The surface this binder covers is made mostly of loops, which display aromatic, polar and charged side chains. It belongs to a Streptomyces protein containing a putative carbohydrate-binding module of glycosyl hydrolase family 98.

The target sequence is: MVDLIEEAPRAVWSSGAGRLVFGGSRNNPQGFAIHPRPGLLLEDGSAHERVLETHPRWTDDGWIRGEFHLPSLASGGRLIAEYGFFRPMGPPQTNGVLIRIGCDGVQLAEVAKRYTGRLDTLSVDLSPFSGCSRTLYVEVDADGDSTQDWLVWTRLAIESRAR

The starting design is a three-helix minibinder of 63 residues: MSPSIEEAKREYFRLAEASEDGEVTEDEYAELVAAVARRFGLSPEESRHLHDVVHMALIEAAA

This is the structural model for those sequences.
């Protein structure tokens, strides 16, 4: 229904360093959100045509947040996500991240993601927020160490449930 | 965002290539990278993340 990977350039991105501009170089100490080149391998060996890459600010307490302004949420909406890390050339150095999802300033989920060789999935019920315009946020927190926190979203969408 | 961090990235990339080509040892690489970090005033965290940036650039070049 709503593809947030496609919407990412229009979201408001920020970190502890302030407002971020979507895109550009990974060489950004403030953190970054980009559409990387297609076909890079993820931790499970899969490759994808279109993904969103997020990396928190380059500090132990770093984070990055994307805020999506949604004009109206359909009844029974859910946030559906699938994500993992890019596979490095040697042993992975990331200690993982914390992922937070919220709507209109209310946190709805917080989950850890570690480098496990598998992509993780997340489903978040948005039905309490249906009927009005909303601001959905997705936040990635370094969880103590931002090294190689190349968190790659292979799916990030709001879907309505029929029935 | 800083012009100096872009120049530091270029120096780190050059040193990584020299190390892969056998022009410097691993110990020399570590010393030269530390010297670049001091010259550009990089924090340890900035230096570590520049290694990651160069790491991803090498992955992209190999793909």
């Amino acid at each position: 229904m709503v593809d947030l990977i496609e919407e990412a350039p229009r979201a408001v991105w920020s970190s502890g360093a302030g407002r971020l501009v979507f895109g550009g170089s990974r060489n950004n100490p403030q953190g970054f959100a980009i559409h990387p080149r297609p076909g890079l391998l993820l931790e499970d060996g899969s490759a994808h045509e279109r993904v969103l890459e997020t990396h928190p600010r380059w500090t132990d307490d770093g984070w990055i947040r994307g805020e999506f302004h949604l004009p109206s949420l359909a009844s029974g909406g859910r946030l559906i996500a699938e994500y993992g890390f890019f596979r490095p050339m040697g042993p992975p150095q990331t200690n993982g991240v914390l992922i937070r999802i919220g709507c209109d300033g209310v946190q709805l989920a917080e989950v850890a993601k570690r480098y496990t060789g598998r992509l993780d999935t997340l489903s978040v019920d948005l039905s309490p927020f249906s009927g009005c315009s909303r601001t959905l946020y997705v936040e990635v927190d370094a969880d103590g160490d931002s090294t190689q926190d190349w968190l790659v979203w292979t799916r990030l969408a709001i879907e309505s449930r029929a029935r | 965002m800083s012009p100096s961090i872009e120049e530091a990235k270029r120096e780190y990339f050059r040193l990584a290539e020299a190390s892969e080509d056998g022009e410097v040892t691993e110990d020399e690489y570590a010393e030269l990278v530390a010297a670049v970090a001091r010259r550009f005033g990089l924090s340890p965290e900035e230096s570590r993340h520049l290694h990651d940036v160069v790491h991803m650039a090498l992955i992209e070049a190999a793909a």

All structures and outcomes here are computed predictions, not experimental measurements. Each trial is compared with the parent sequence, meaning the best design so far. Initially, the binder's third helix makes most of the contacts.

Trial 1 is E6Q+E45L. E6, in helix 1, grazes target S25 and N27, while E45, in helix 3, lies near the like-charged target D60. For binding, the pair is predicted to be detrimental. No reliable bound arrangement emerges, which suggests that removing a repulsion does not guarantee a gain.

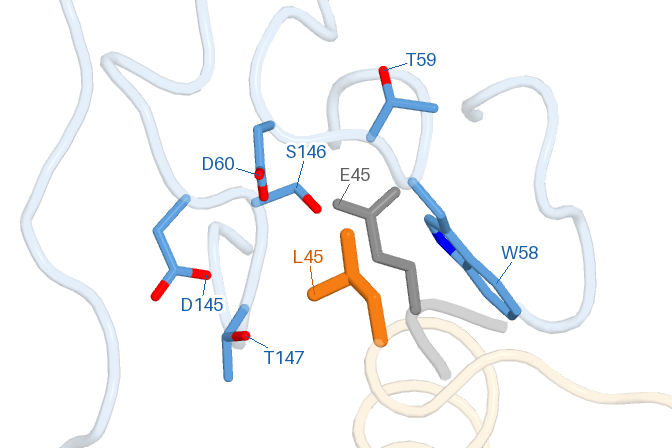
E45L is shown near target W58, D60 and S146, with the old side chain gray, the new one orange and target residues blue. In every panel, a dashed line is a polar contact in that particular model; the text counts only contacts that most of the models share.

Trial 2 is E45M+R48Q+H55N, all in helix 3. E45 sits near target D60, R48 hydrogen-bonds to target T147, and binder H55 rests against target P88 and M89, bonding to the latter's backbone. The computed effect on binding is favorable, and this becomes the parent sequence. M45 and Q48 only brush the target, N55 keeps the M89 packing, and binder I59 leaves target P88. These sparser contacts do not explain the gain, though relief of charge repulsion may contribute.

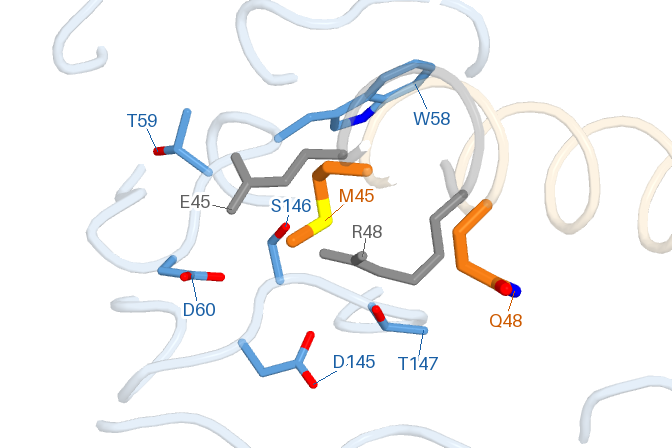
E45M and R48Q are shown beside target W58, D60 and T147.

Trial 3 is K9R+M45E+H49F. K9, in helix 1, touches target N27; M45 skims target D60; and H49, in helix 3, lies against target W58 and hydrogen-bonds to S146. The combination seems to diminish predicted affinity greatly. The binder cannot be placed with confidence, and returning an acid beside D60 is one possible cause.

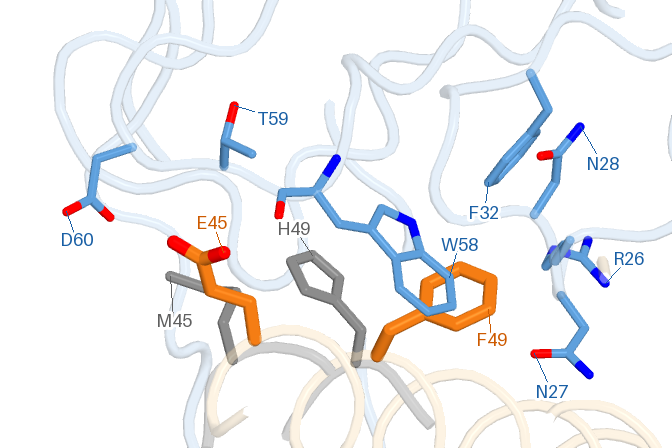
H49F and M45E are laid onto the earlier pose, near target N27, W58 and D60.

Trial 4 is E26D+H49F. E26, in helix 2, has no lasting target contact, and H49 meets target W58 and S146. This variant is predicted to perform far better than the parent sequence and replaces it. The binder shifts: F49 packs against target N27 and W58, binder D26 and Y29 reach target P91, and binder E20 engages target M89 and the G90 backbone. Binder I5 and K9 lose contacts with N27, and binder D52 loses a hydrogen bond to target Q148.

Phenylalanine plausibly suits the flat face of tryptophan, and the added loop contacts broaden the interface. Yet H49F also appears in trial 3, so its value may depend on its companions, and neither substitution earns sole credit.

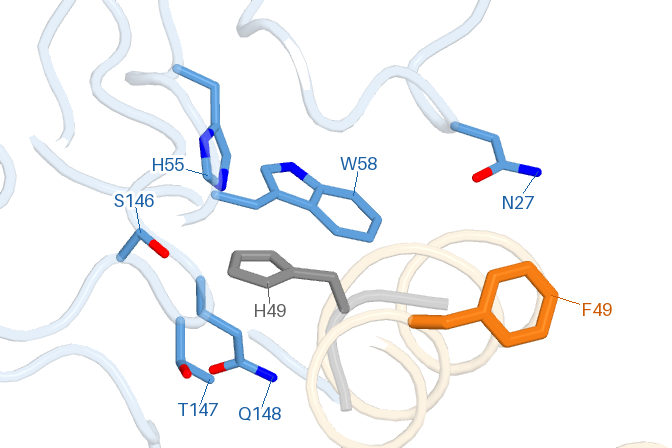
H49F is shown among target N27, W58 and S146.

Trial 5 is Y12R+D26L+Y29F. Y12, in helix 1, grazes target Q148, while D26 and Y29 lean on target P91. With these in place, the binder is expected to underperform the parent sequence by a wide margin. It shifts, R12 and F29 make no persistent contact, and L26 only brushes target M89. Binder E20 also lets go, so release of this loop probably matters.

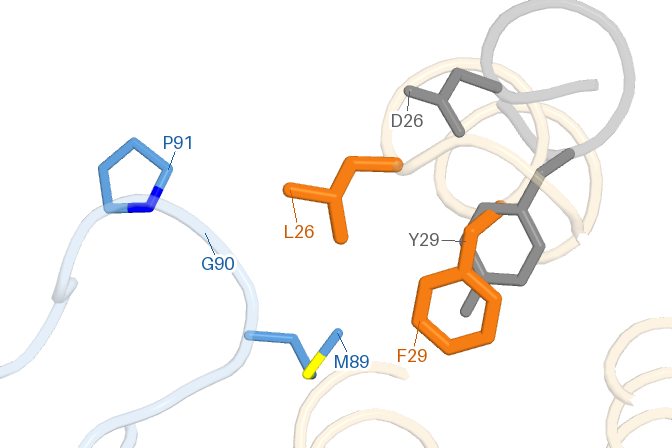
Y29F and D26L are shown near target M89, G90 and P91, with the old binder laid onto the new pose.

Trial 6 is Q48I+N55D+A63E. Q48 now packs against target W58, S146 and T147, hydrogen-bonding to the side chain and backbone of S146. N55 bonds to the target M89 backbone and touches W150, while terminal A63 skims target R37 and L40. For binding, the set is predicted to be strongly detrimental. The binder docks differently, with I48 against target R26, F86 and W150, and D55 salt-bridged to R26. Isoleucine's side chain cannot hydrogen-bond, which may help dislodge the helix.

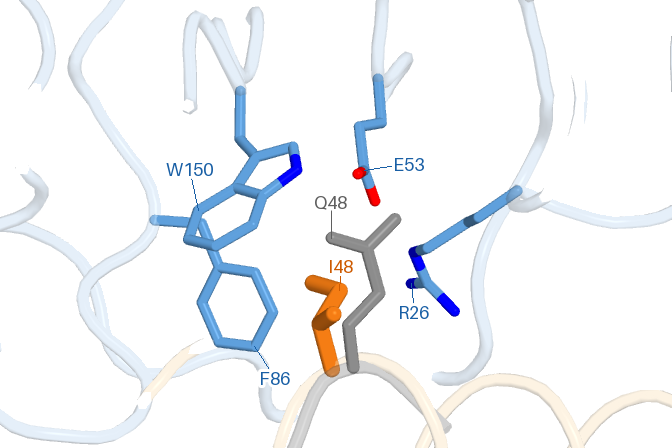
Q48I is shown near target R26, F86 and W150, with the old binder laid onto the new pose.

Trial 7 is H51Q+N55V+I59L, along helix 3. H51 contacts target Q93, T147 and Q148, N55 holds target M89, and I59 covers target P88, M89 and W150. The modelled effect on binding is very unfavorable. No dependable placement results, perhaps because polar bonding and side-chain shape change together.

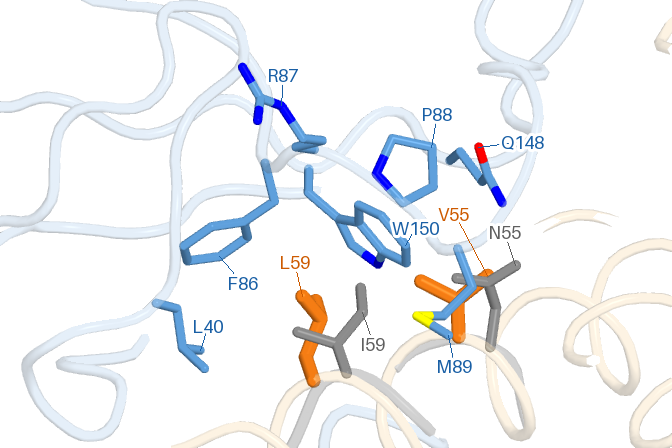
I59L and N55V are laid onto the earlier pose, beside target P88, M89 and W150.

Trial 8 is E20D+Q48R. E20, in helix 1, bonds to the target G90 backbone, and Q48 to target S146. The pair seems to diminish computed affinity sharply. The bound geometry is uncertain; aspartate may be too short, or arginine too bulky.

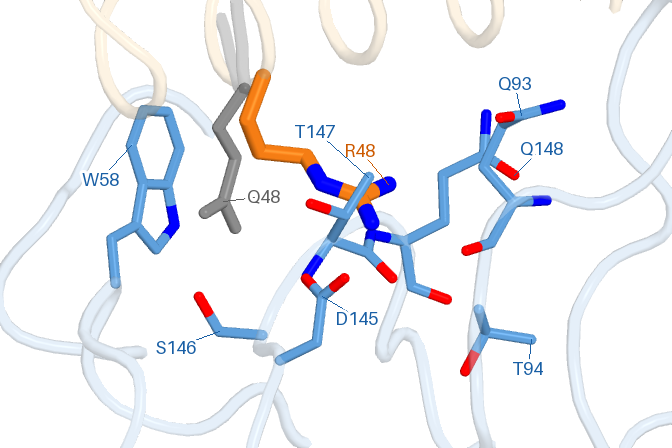
Q48R is laid onto the earlier pose, near target W58, S146 and T147.

Trial 9 is Y29F+N55M. Y29 touches target P91, and N55 meets target M89 and W150. The variant is predicted to perform far worse than the parent sequence. It finds no convincing position. Both substitutions remove polar groups, but only N55 has an identified hydrogen bond to the target, making it the likelier cause.

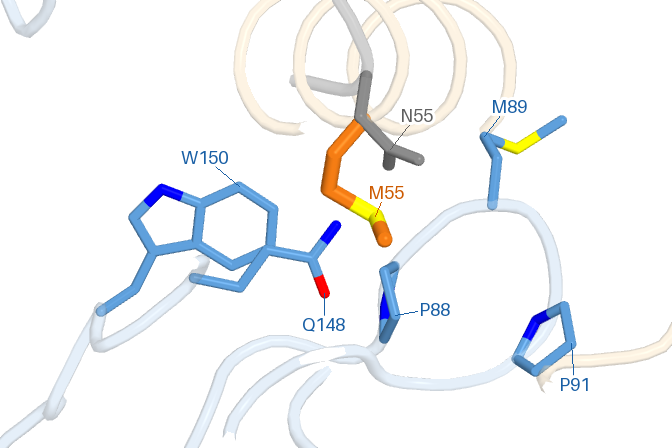
N55M is laid onto the earlier pose, beside target M89 and W150.

Trial 10 is M45A+I59V. M45 now rests on target P29 and W58, and I59 on target P88, M89 and W150. With both in place, the binder falls far below the parent sequence in predicted binding. A45 loses steady contact, V59 only grazes target L40, and binder H51, N55 and E60 shed contacts too. The smaller side chains probably leave the helix poorly seated.

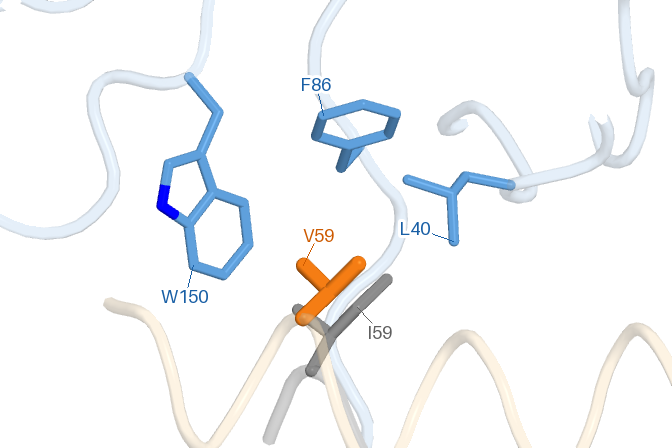
I59V is shown near target L40, F86 and W150, with the old binder laid onto the new pose.

Trial 11 is M45E+Q48R+N55H, restoring the starting residues. M45 and Q48 adjoin target W58, and N55 bonds to target M89. For binding, the reversal is predicted to be highly detrimental. No trustworthy complex forms, consistent with the trial 2 substitutions still mattering as a group.

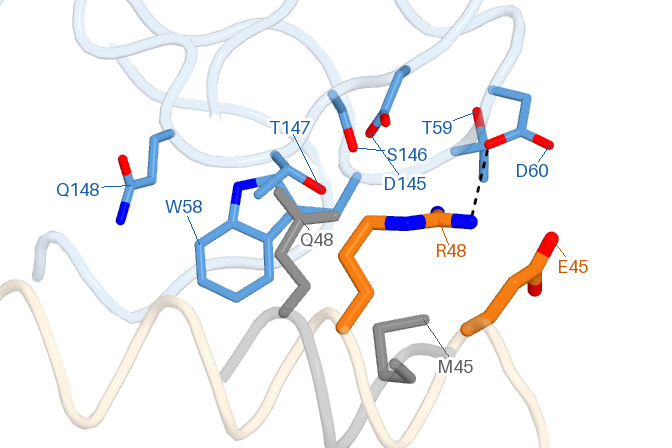
Q48R and M45E are shown near target W58, D60 and S146.

Trial 12 is A16R+N55D. A16, in helix 1, lightly touches target M89, and N55 contacts both M89 and target W150. The computed effect on binding is strongly unfavorable. R16 packs against M89 and D55 keeps the backbone bond, but W150 packing and binder E20's bond to target G90 disappear. Placing charges beside this largely nonpolar patch may be costly.

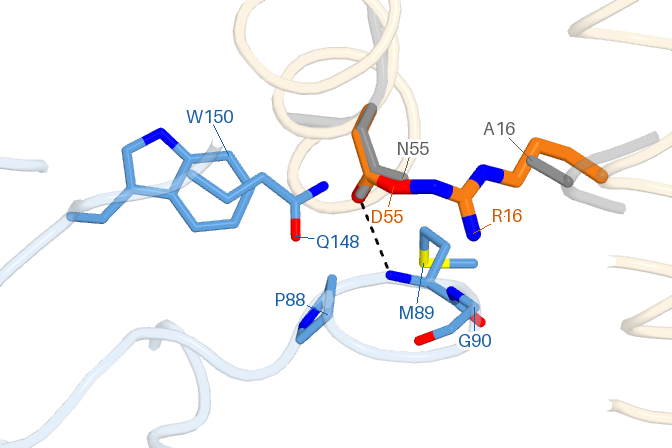
N55D and A16R are shown around target M89, G90 and W150.

Trial 13 is Q48N+E60Y. Q48 bonds to target S146, while E60, late in helix 3, forms a salt bridge with target R26 and contacts R37. The pair seems to reduce predicted affinity substantially. N48 keeps a bond to S146 but misses its backbone, Y60 lies on target R37 and L40 without the salt bridge, and binder F49 loses its packing. Both reach and charge probably count.

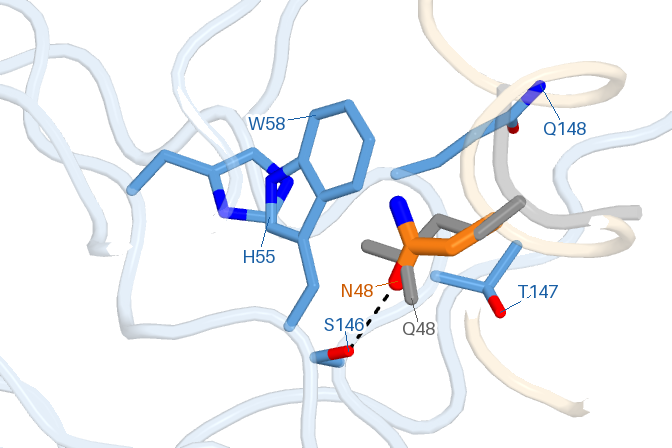
Q48N is shown beside target W58, S146 and T147.

Trial 14 is E20N+M56A. E20 engages target M89 and G90, and M56, in helix 3, nestles among target R26, F86 and W150. The variant is expected to bind far worse than the parent sequence. N20 loses the G90 bond, A56 retains only R26, and binder M45, F49 and H51 also lose contacts. Alanine likely leaves the aromatic patch unfilled.

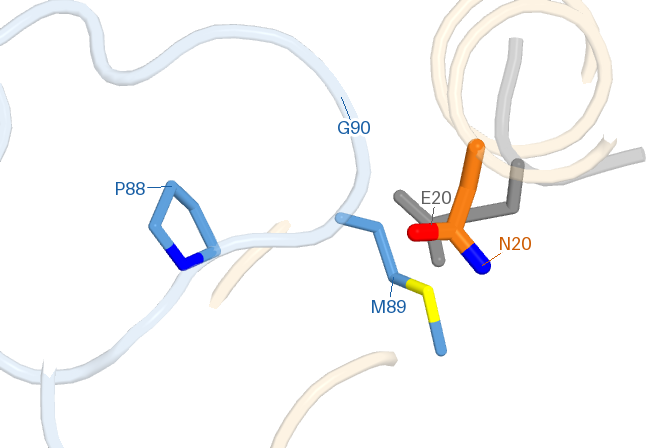
E20N is shown near target P88, M89 and G90.

Trial 15 is A16P+Q48N+E60D. A16 skims target M89, Q48 bonds to target S146, and E60 pairs with target R26. With these in place, the binder is predicted to underperform the parent sequence severely. Its position is unresolved. Proline may disrupt helix 1, and the shortened side chains may miss their partners.

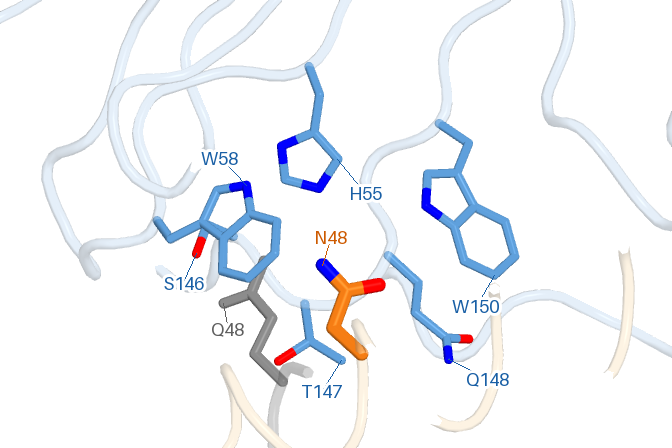
Q48N is shown among target W58, S146 and Q148.

Trial 16 is D52S+N55V. D52, in helix 3, hydrogen-bonds to target H55 and the Q148 backbone, and binder N55 to the target M89 backbone. For binding, the pair is computed to be very detrimental. No reliable arrangement emerges, plausibly because the middle of the helix loses polar anchors.

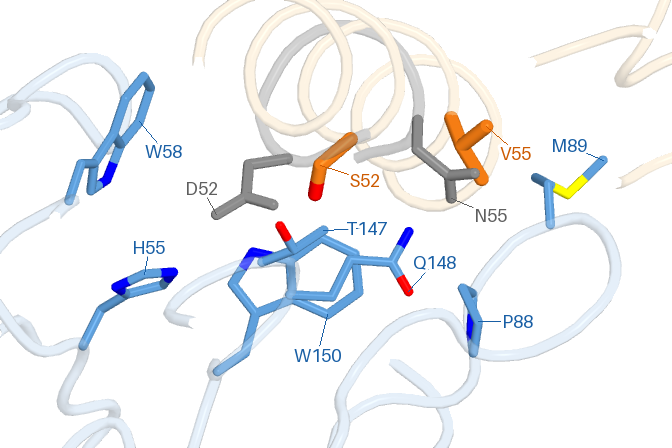
D52S and N55V are laid onto the earlier pose, near target H55, M89 and Q148.

The best design comes from trial 4. It carries E26D+E45M+R48Q+H49F+H55N and is predicted to bind far better than the start, with a confidently modelled interface.

Its sequence is: MSPSIEEAKREYFRLAEASEDGEVTDDEYAELVAAVARRFGLSPMESQFLHDVVNMALIEAAA

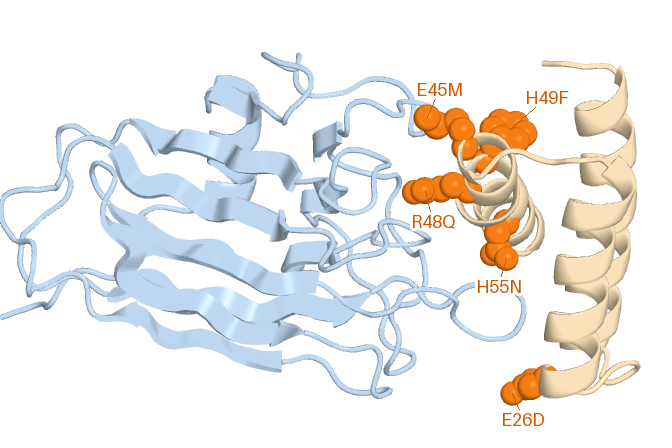
The final complex is shown with the target pale blue, the binder pale orange and side chains that differ from the start as orange spheres.

The predictions favor a third helix that combines substantial nonpolar side chains with well-placed polar ones, although no trial isolates a single position. Binder M45, F49 and V53 surround target W58, while binder M56 and I59 cover the patch around target W150. Neutral amides at binder positions 48 and 55 bond to target S146 and M89, and acids at 52 and 60 engage target H55 and R26. From the other helices, binder E20, D26 and Y29 hold the target loop from M89 to P91.

The predictions argue against an acid at binder position 45, smaller side chains at 45, 56 or 59, replacing the glutamine at 48 or the asparagine at 55, and giving up the reach or charge of the glutamates at 20 and 60.